# Editing a minibinder against a PA14 domain-containing protein

The target was a bacterial PA14 domain-containing protein.

Target sequence: MNIRILGSAATAVALLASMPADAASISLSATVRDFSAAHPDFEDGISGLVPGLVSSTLNAEGNPDFIGAPGAGAISSAASFDQWYKDVPGTNTAYTINLTLNEIAPGSGIFSYANSAFFPIDGVATDTEGRPHNYHFTLELETSFTYQGGEVFNFTGDDDLWVYIDGQLCMDLGGVHGAVSGSCSLDSLGLTVGEDYAFKLFFAERHTTESNFRVDTTILLEDTSVPEPGMLGLLGLGLVGMGALRRRR

Starting minibinder: MSDYDDDERQARAMLDFLAGLADRLERRIERLAAAIEAGDPEAEPRLRGVRLALDLVYEASQDYDPQDTLGERLDEIIDLADRYLAEAEERRRR

Here is the predicted structure of the unmutated complex.
Amino acid sequence: MNIRILGSAATAVALLASMPADAASISLSATVRDFSAAHPDFEDGISGLVPGLVSSTLNAEGNPDFIGAPGAGAISSAASFDQWYKDVPGTNTAYTINLTLNEIAPGSGIFSYANSAFFPIDGVATDTEGRPHNYHFTLELETSFTYQGGEVFNFTGDDDLWVYIDGQLCMDLGGVHGAVSGSCSLDSLGLTVGEDYAFKLFFAERHTTESNFRVDTTILLEDTSVPEPGMLGLLGLGLVGMGALRRRR
Amino acid sequence: MSDYDDDERQARAMLDFLAGLADRLERRIERLAAAIEAGDPEAEPRLRGVRLALDLVYEASQDYDPQDTLGERLDEIIDLADRYLAEAEERRRR
Repeated sequence: MNIRILGSAATAVALLASMPADAASISLSATVRDFSAAHPDFEDGISGLVPGLVSSTLNAEGNPDFIGAPGAGAISSAASFDQWYKDVPGTNTAYTINLTLNEIAPGSGIFSYANSAFFPIDGVATDTEGRPHNYHFTLELETSFTYQGGEVFNFTGDDDLWVYIDGQLCMDLGGVHGAVSGSCSLDSLGLTVGEDYAFKLFFAERHTTESNFRVDTTILLEDTSVPEPGMLGLLGLGLVGMGALRRRR
Repeated sequence: MSDYDDDERQARAMLDFLAGLADRLERRIERLAAAIEAGDPEAEPRLRGVRLALDLVYEASQDYDPQDTLGERLDEIIDLADRYLAEAEERRRR
């Protein structure tokens, strides 16, 4: 049984790769937070790609700060943005998922994930507000890597994406927009070969049209996945997912 | 104008990214060739994987490389990988 996953957007996503026997993978846990379309930063119009919406360094909590004028990038305020990557009872519900990046060929050292229908909490969160998918969520993930020189990271997708490496902003694709591409060359960050650094990715899907999520990288990211969609994530996804399964007809 | 500048900037960034991939694959070829000579049984299958990845990078680059600058470099790297794979095959036949 041969299934291929090689970065091609819509077509490759429908085919699960039967990975060649020696191809490696990196599995990352991510926190997905479900928001209502009534939240001021969701379904609030299309801004296009807007650079400069977030701070160039992470704050003391390890999150980006909104530094735009109110309404820039369809983001209402610093206070509303502060809710995006925190558990806020009554405003969002958090779930844990695993994302698996696959080596595009055995030994290549190039890892890829692609999903042109990126709705990771469909069927888990129970209320799509009358839409065909859950279009209103943020995603954050954190891992580490040892810097070896020459690493690159590419993202293609929508809506917002920010990547921080060693707390420094390296990818700045903010706003409600169609799929766009950006890349980061780690050599520009002043890192020291052989040292370990944090990698943090912040994503948002905010509008009902589409959700695309594609990563291609040579960073050897530390695996952070948990067994069986994560025991902690399984508790969150399992509680909501068991609820959804119990309510299935 | 702003949209045009964004498109051009994104295309240049993609080409730079693909060139970065090519650089890393070239370095891997050299390490894997040395590992084959040192008797690592996993090195030759991995070099074949690198060779496949070079084809994928070449195909991806065609939309961003109208002057064929990266394509010409990729041809040289592919030739290098093919020579090492041919040498490995010859060693197995002896």

Every structure and binding change described here was predicted by computation, not observed in an experiment.

## Helix 1 and the facing side of helix 2

The first round made the edit Q10→S in the binder's first helix, where glutamine had rested against V180 on a target strand. Put simply, the edit was predicted to make the binder stick more tightly, and this variant became the current lead. Serine still touched V180, but also met the target's S181 and hydrogen-bonded to its backbone. Elsewhere, binder A13 settled against target G182, and binder R24 gained a hydrogen bond to target T218. The short side chain probably let the helix approach the strand while placing a hydroxyl within reach of its backbone.

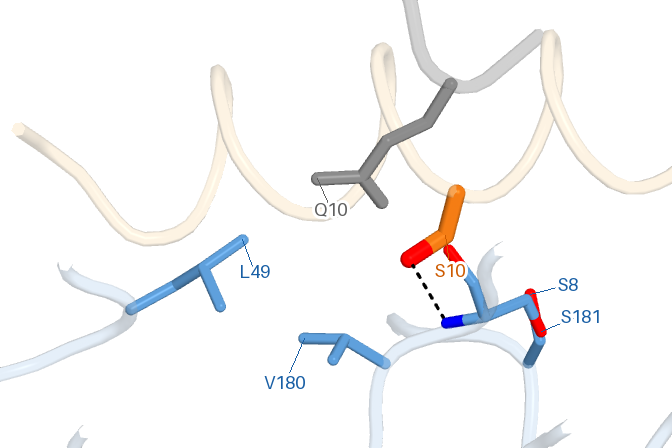
Q10→S, with the old side chain in gray, the new one in orange, and target residues including V180 and S181 in blue. In every panel, a dashed line is a polar contact in that particular model; the discussion ignores those that don't recur across predictions.

Next came L52→E in helix 2, where leucine had only grazed the target's A105. Predicted affinity was maintained, and the edit was not kept. Glutamate lay more fully against A105, but that brought no clear benefit, suggesting that little depended on having a hydrophobic residue here.

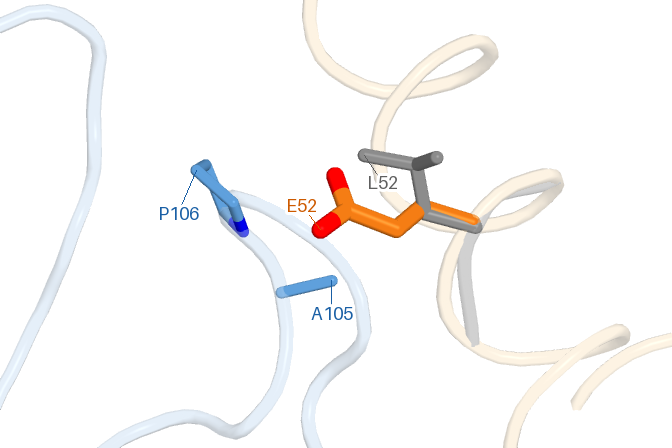
L52→E beside target residues A105 and P106.

Back in helix 1, L21→A shortened a leucine that had leaned on the target's I110. Set against the current lead, this variant was a stronger predicted binder, and it took over. Alanine only brushed target I110, V152 and T218, but other binder residues gained contacts: A13 with target S181, and F17 with target T217. Binder R24 also switched its hydrogen bond from target T218 to Q148. Removing bulk may have let the rest of the helix seat better.

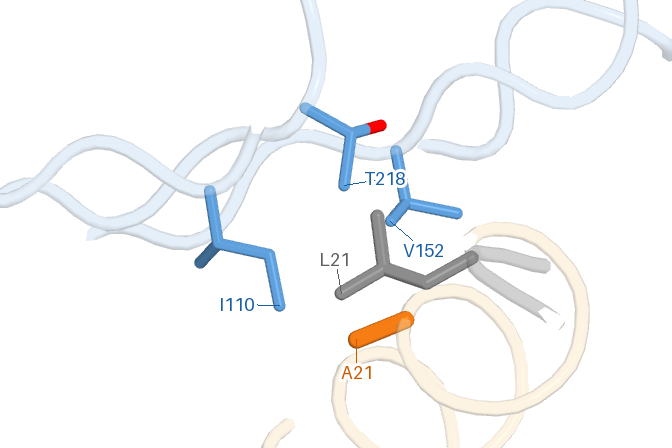
L21→A among target residues I110, V152 and T218.

## Helix 2 and the target's A105 loop

The following round tried E42→Q, neutralizing a binder glutamate that had no lasting contact with the target. The prediction classed it as affinity-preserving, so the current lead stayed. Glutamine found no steady partner either. The binder shifted and its R24 formed a salt bridge with target E151, without any clear net gain.

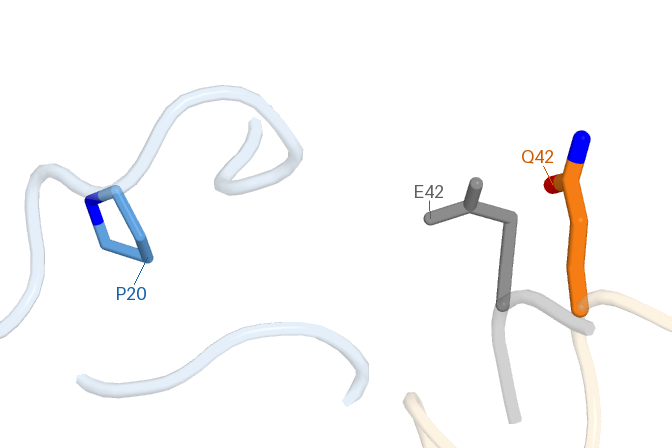
E42→Q with target residue P20.

G49→L put a branched side chain on helix 2, where glycine had lightly touched the target's A105 and P106. With this edit, the binder was predicted to hold the target far less firmly, and glycine was retained. The variant could not be placed reliably on the target, so there were no new contacts to interpret. Glycine has only a hydrogen for a side chain, and leucine plausibly needed more room than the loop allowed.

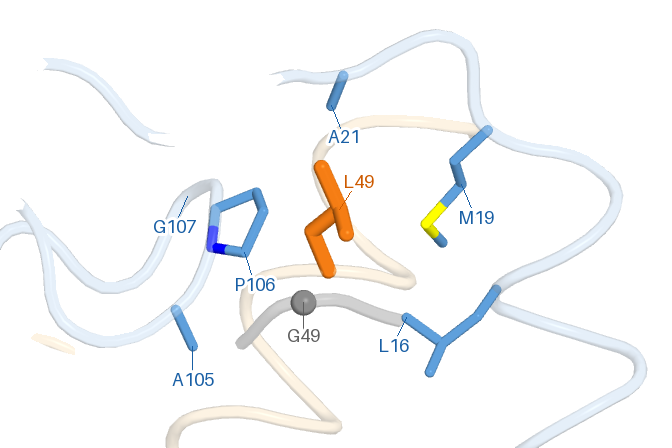
G49→L with target residues including A105, P106 and G107.

## The strand surface and the backbone of helix 2

F17→R replaced a helix 1 phenylalanine that lay across the target's V152, F153, N154, D216 and T217. Checked in silico, it looked like a major downgrade and was dropped. No dependable binding arrangement emerged. The likely reason was that a flat, nonpolar ring covered this strand surface well, whereas arginine is flexible and carries a charge that is costly to bury.

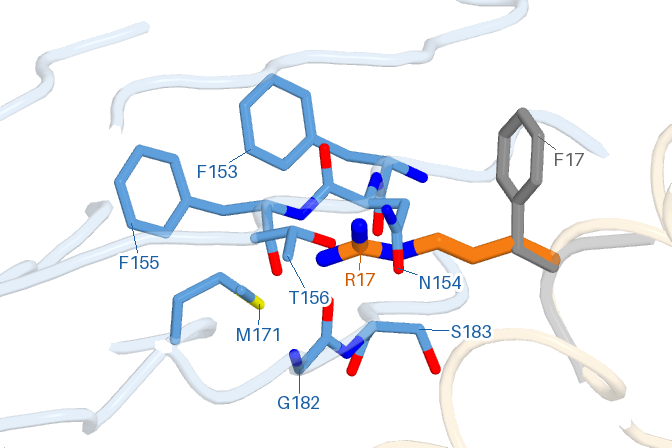
F17→R laid onto the earlier design's pose, with target residues including F153, N154, F155 and T156.

R51→P changed a helix 2 arginine that made no consistent contact with the target. In plain terms, the modelled binder stuck far less tightly, and the edit was discarded. Proline made no steady contact either, but the binder moved. Its R28 lost a hydrogen bond to the backbone of target S108, and its R46 left target G107, although binder S10 and A53 gained contacts with target V180 and S108, respectively. Proline lacks the amide hydrogen that helices rely on, so it probably distorted helix 2 and disturbed the interface indirectly.

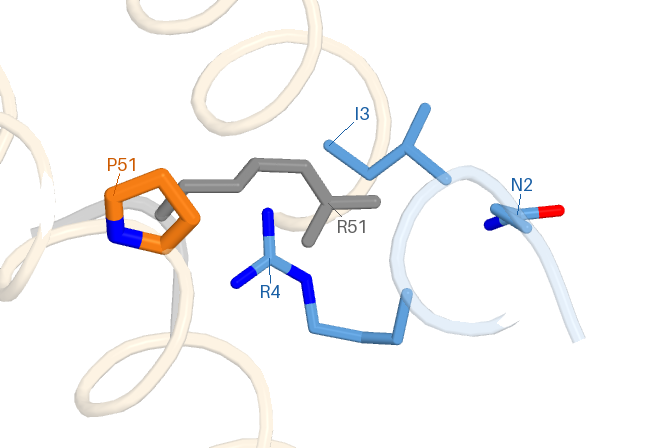
R51→P with target residues N2, I3 and R4.

## Around the target's G107 to I110

The next edit, R24→H, fell in helix 1, where arginine had hydrogen-bonded to target Q148 and rested on T218. Computed affinity improved, and the edit joined Q10→S and L21→A in the current lead. In a shifted pose, histidine kept the T218 contact, nestled against target G109 and I110, and hydrogen-bonded to the backbone of S108 and G109. Binder R28 also came against G109. The compact, polar ring seemed to suit this loop's backbone better than the long arginine had.

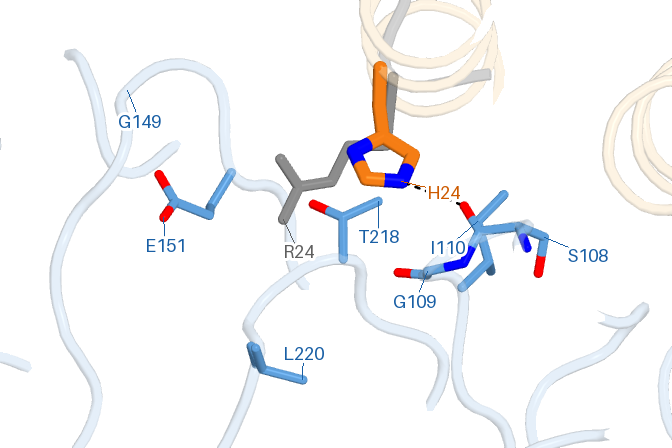
R24→H among target residues including S108, G109, I110 and T218.

R46→M removed the charge from a helix 2 position that sat against target G107. Compared with the current lead, the variant was an equivalent binder in the prediction and was not adopted. Methionine touched the same glycine, which suggested that an uncharged chain could supply this contact about as well as arginine.

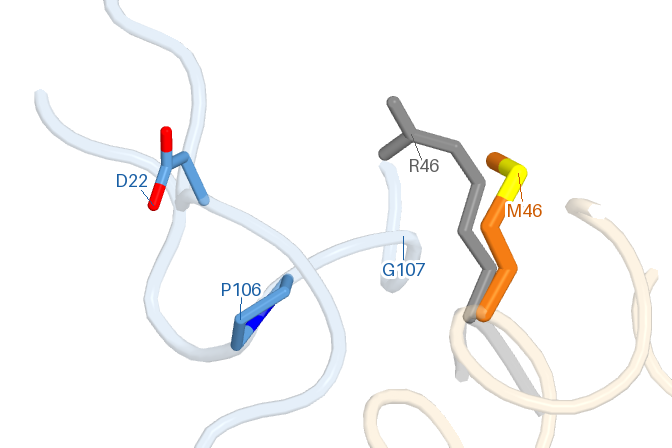
R46→M with target residues D22, P106 and G107.

## The N-terminal turns of helix 1

D7→M swapped out a binder aspartate that had no stable partner on the target. This variant came out as affinity-preserving in the calculation, leaving the current lead in place. Methionine did not engage the target either, so its hydrophobic side chain apparently had nothing to bury itself against.

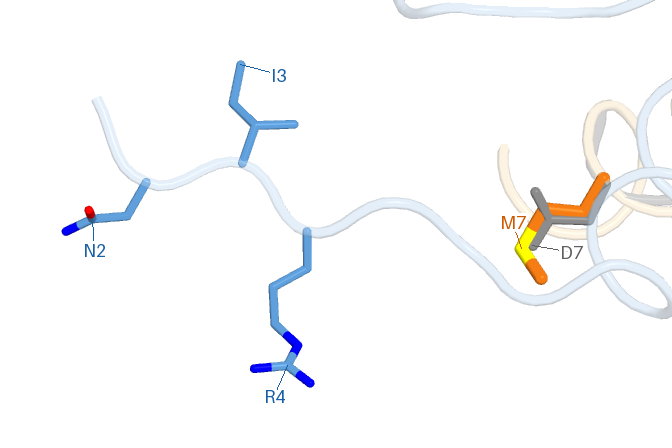
D7→M with target residues N2, I3 and R4.

A13→M enlarged a binder alanine that touched target S181 and G182 and used its own backbone to hydrogen-bond to S183. With methionine, the binder was expected to hold the target about as firmly, and alanine stayed. The contacts were unchanged. They probably depended on the backbone and the base of the side chain, which both residues share.

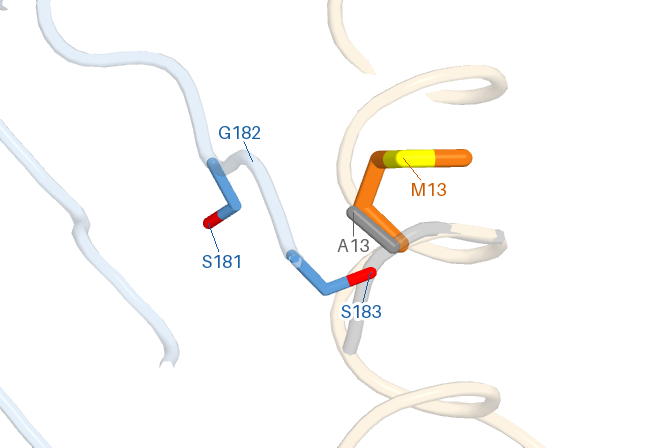
A13→M beside target residues S181, G182 and S183.

D3→W placed a large aromatic residue near the binder's N-terminus, where aspartate had made no persistent target contact. In silico, it looked like a wash and was not carried forward. The pose changed, but tryptophan found no lasting contact. Even a large ring presumably adds little without a surface to lie on.

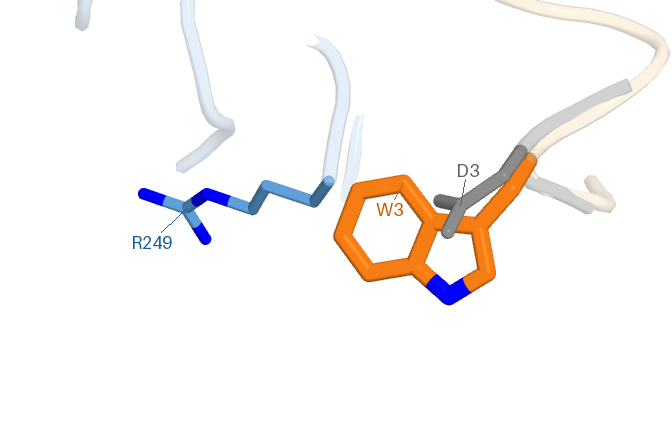
D3→W with target residue R249, the old binder laid onto the new pose.

## Beside the target's P106 and V180

G49→Q introduced a polar side chain at the binder glycine that skimmed target A105 and P106. The upshot was a binder predicted to stick far less tightly, so the current lead stood. Glutamine met target M19 and G107 as the binder shifted. Binder D6 lost target V180, and binder S10 lost both its packing and its hydrogen bond with target S181. Binder F17 reached target I110 and binder H24 bonded to the backbone of target G149, but binder D23 ended up near the like-charged target D187. Together with the leucine result, this pointed to size at position 49 as the likely problem, whatever the polarity.

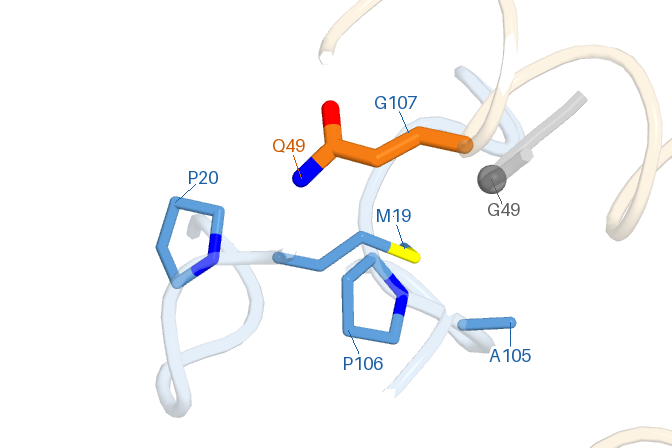
G49→Q with target residues including M19, A105, P106 and G107.

D6→E lengthened a helix 1 aspartate that rested on target V180. Modelled affinity held steady, and the edit was left out. Glutamate kept V180, reached target L49 and hydrogen-bonded to its backbone, while binder M1 touched target P51. The contacts alone did not explain why these additions brought no gain.

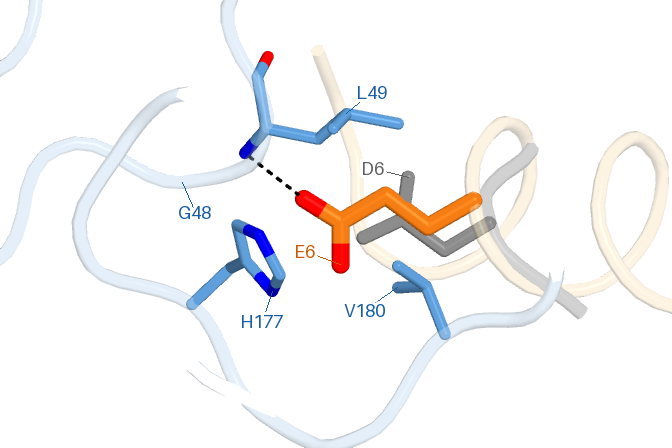
D6→E with target residues G48, L49, H177 and V180.

## The interface as a whole

The best design carried Q10→S + L21→A + R24→H. It was predicted to bind far better than the starting minibinder, and its interface was modelled with confidence.

Final sequence: MSDYDDDERSARAMLDFLAGAADHLERRIERLAAAIEAGDPEAEPRLRGVRLALDLVYEASQDYDPQDTLGERLDEIIDLADRYLAEAEERRRR

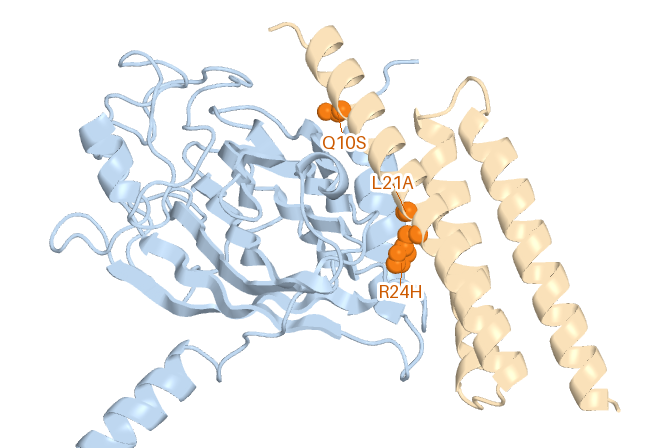
The final complex, with the target in pale blue, the binder in pale orange and the side chains changed by Q10→S + L21→A + R24→H as orange spheres.

The predictions favored a binder whose first helix fitted closely along the target's strands and reached the neighboring loop. At binder position 10, that meant a small polar residue able to bond to the backbone of target S181. Position 17 favored phenylalanine over the target patch around F153 and T217, although arginine was the only alternative tried. Position 21 did better with a small alanine than with leucine, and position 24 with a histidine bonded to the backbone of target S108 and G109.

Binder L25, R28, A53 and L56 added contacts along the target's I104 to I110 loop, but were never edited, so their preferences remained open. Binder positions 6, 13, 46 and 52 each accepted a substitute without clear benefit, as did positions 3, 7 and 42, which had no steady target contact.

The predictions argued against replacing the binder's F17 ring with a positive charge, putting proline within helix 2, or adding bulk at binder position 49. There, beside the target's A105 and P106, they favored keeping glycine.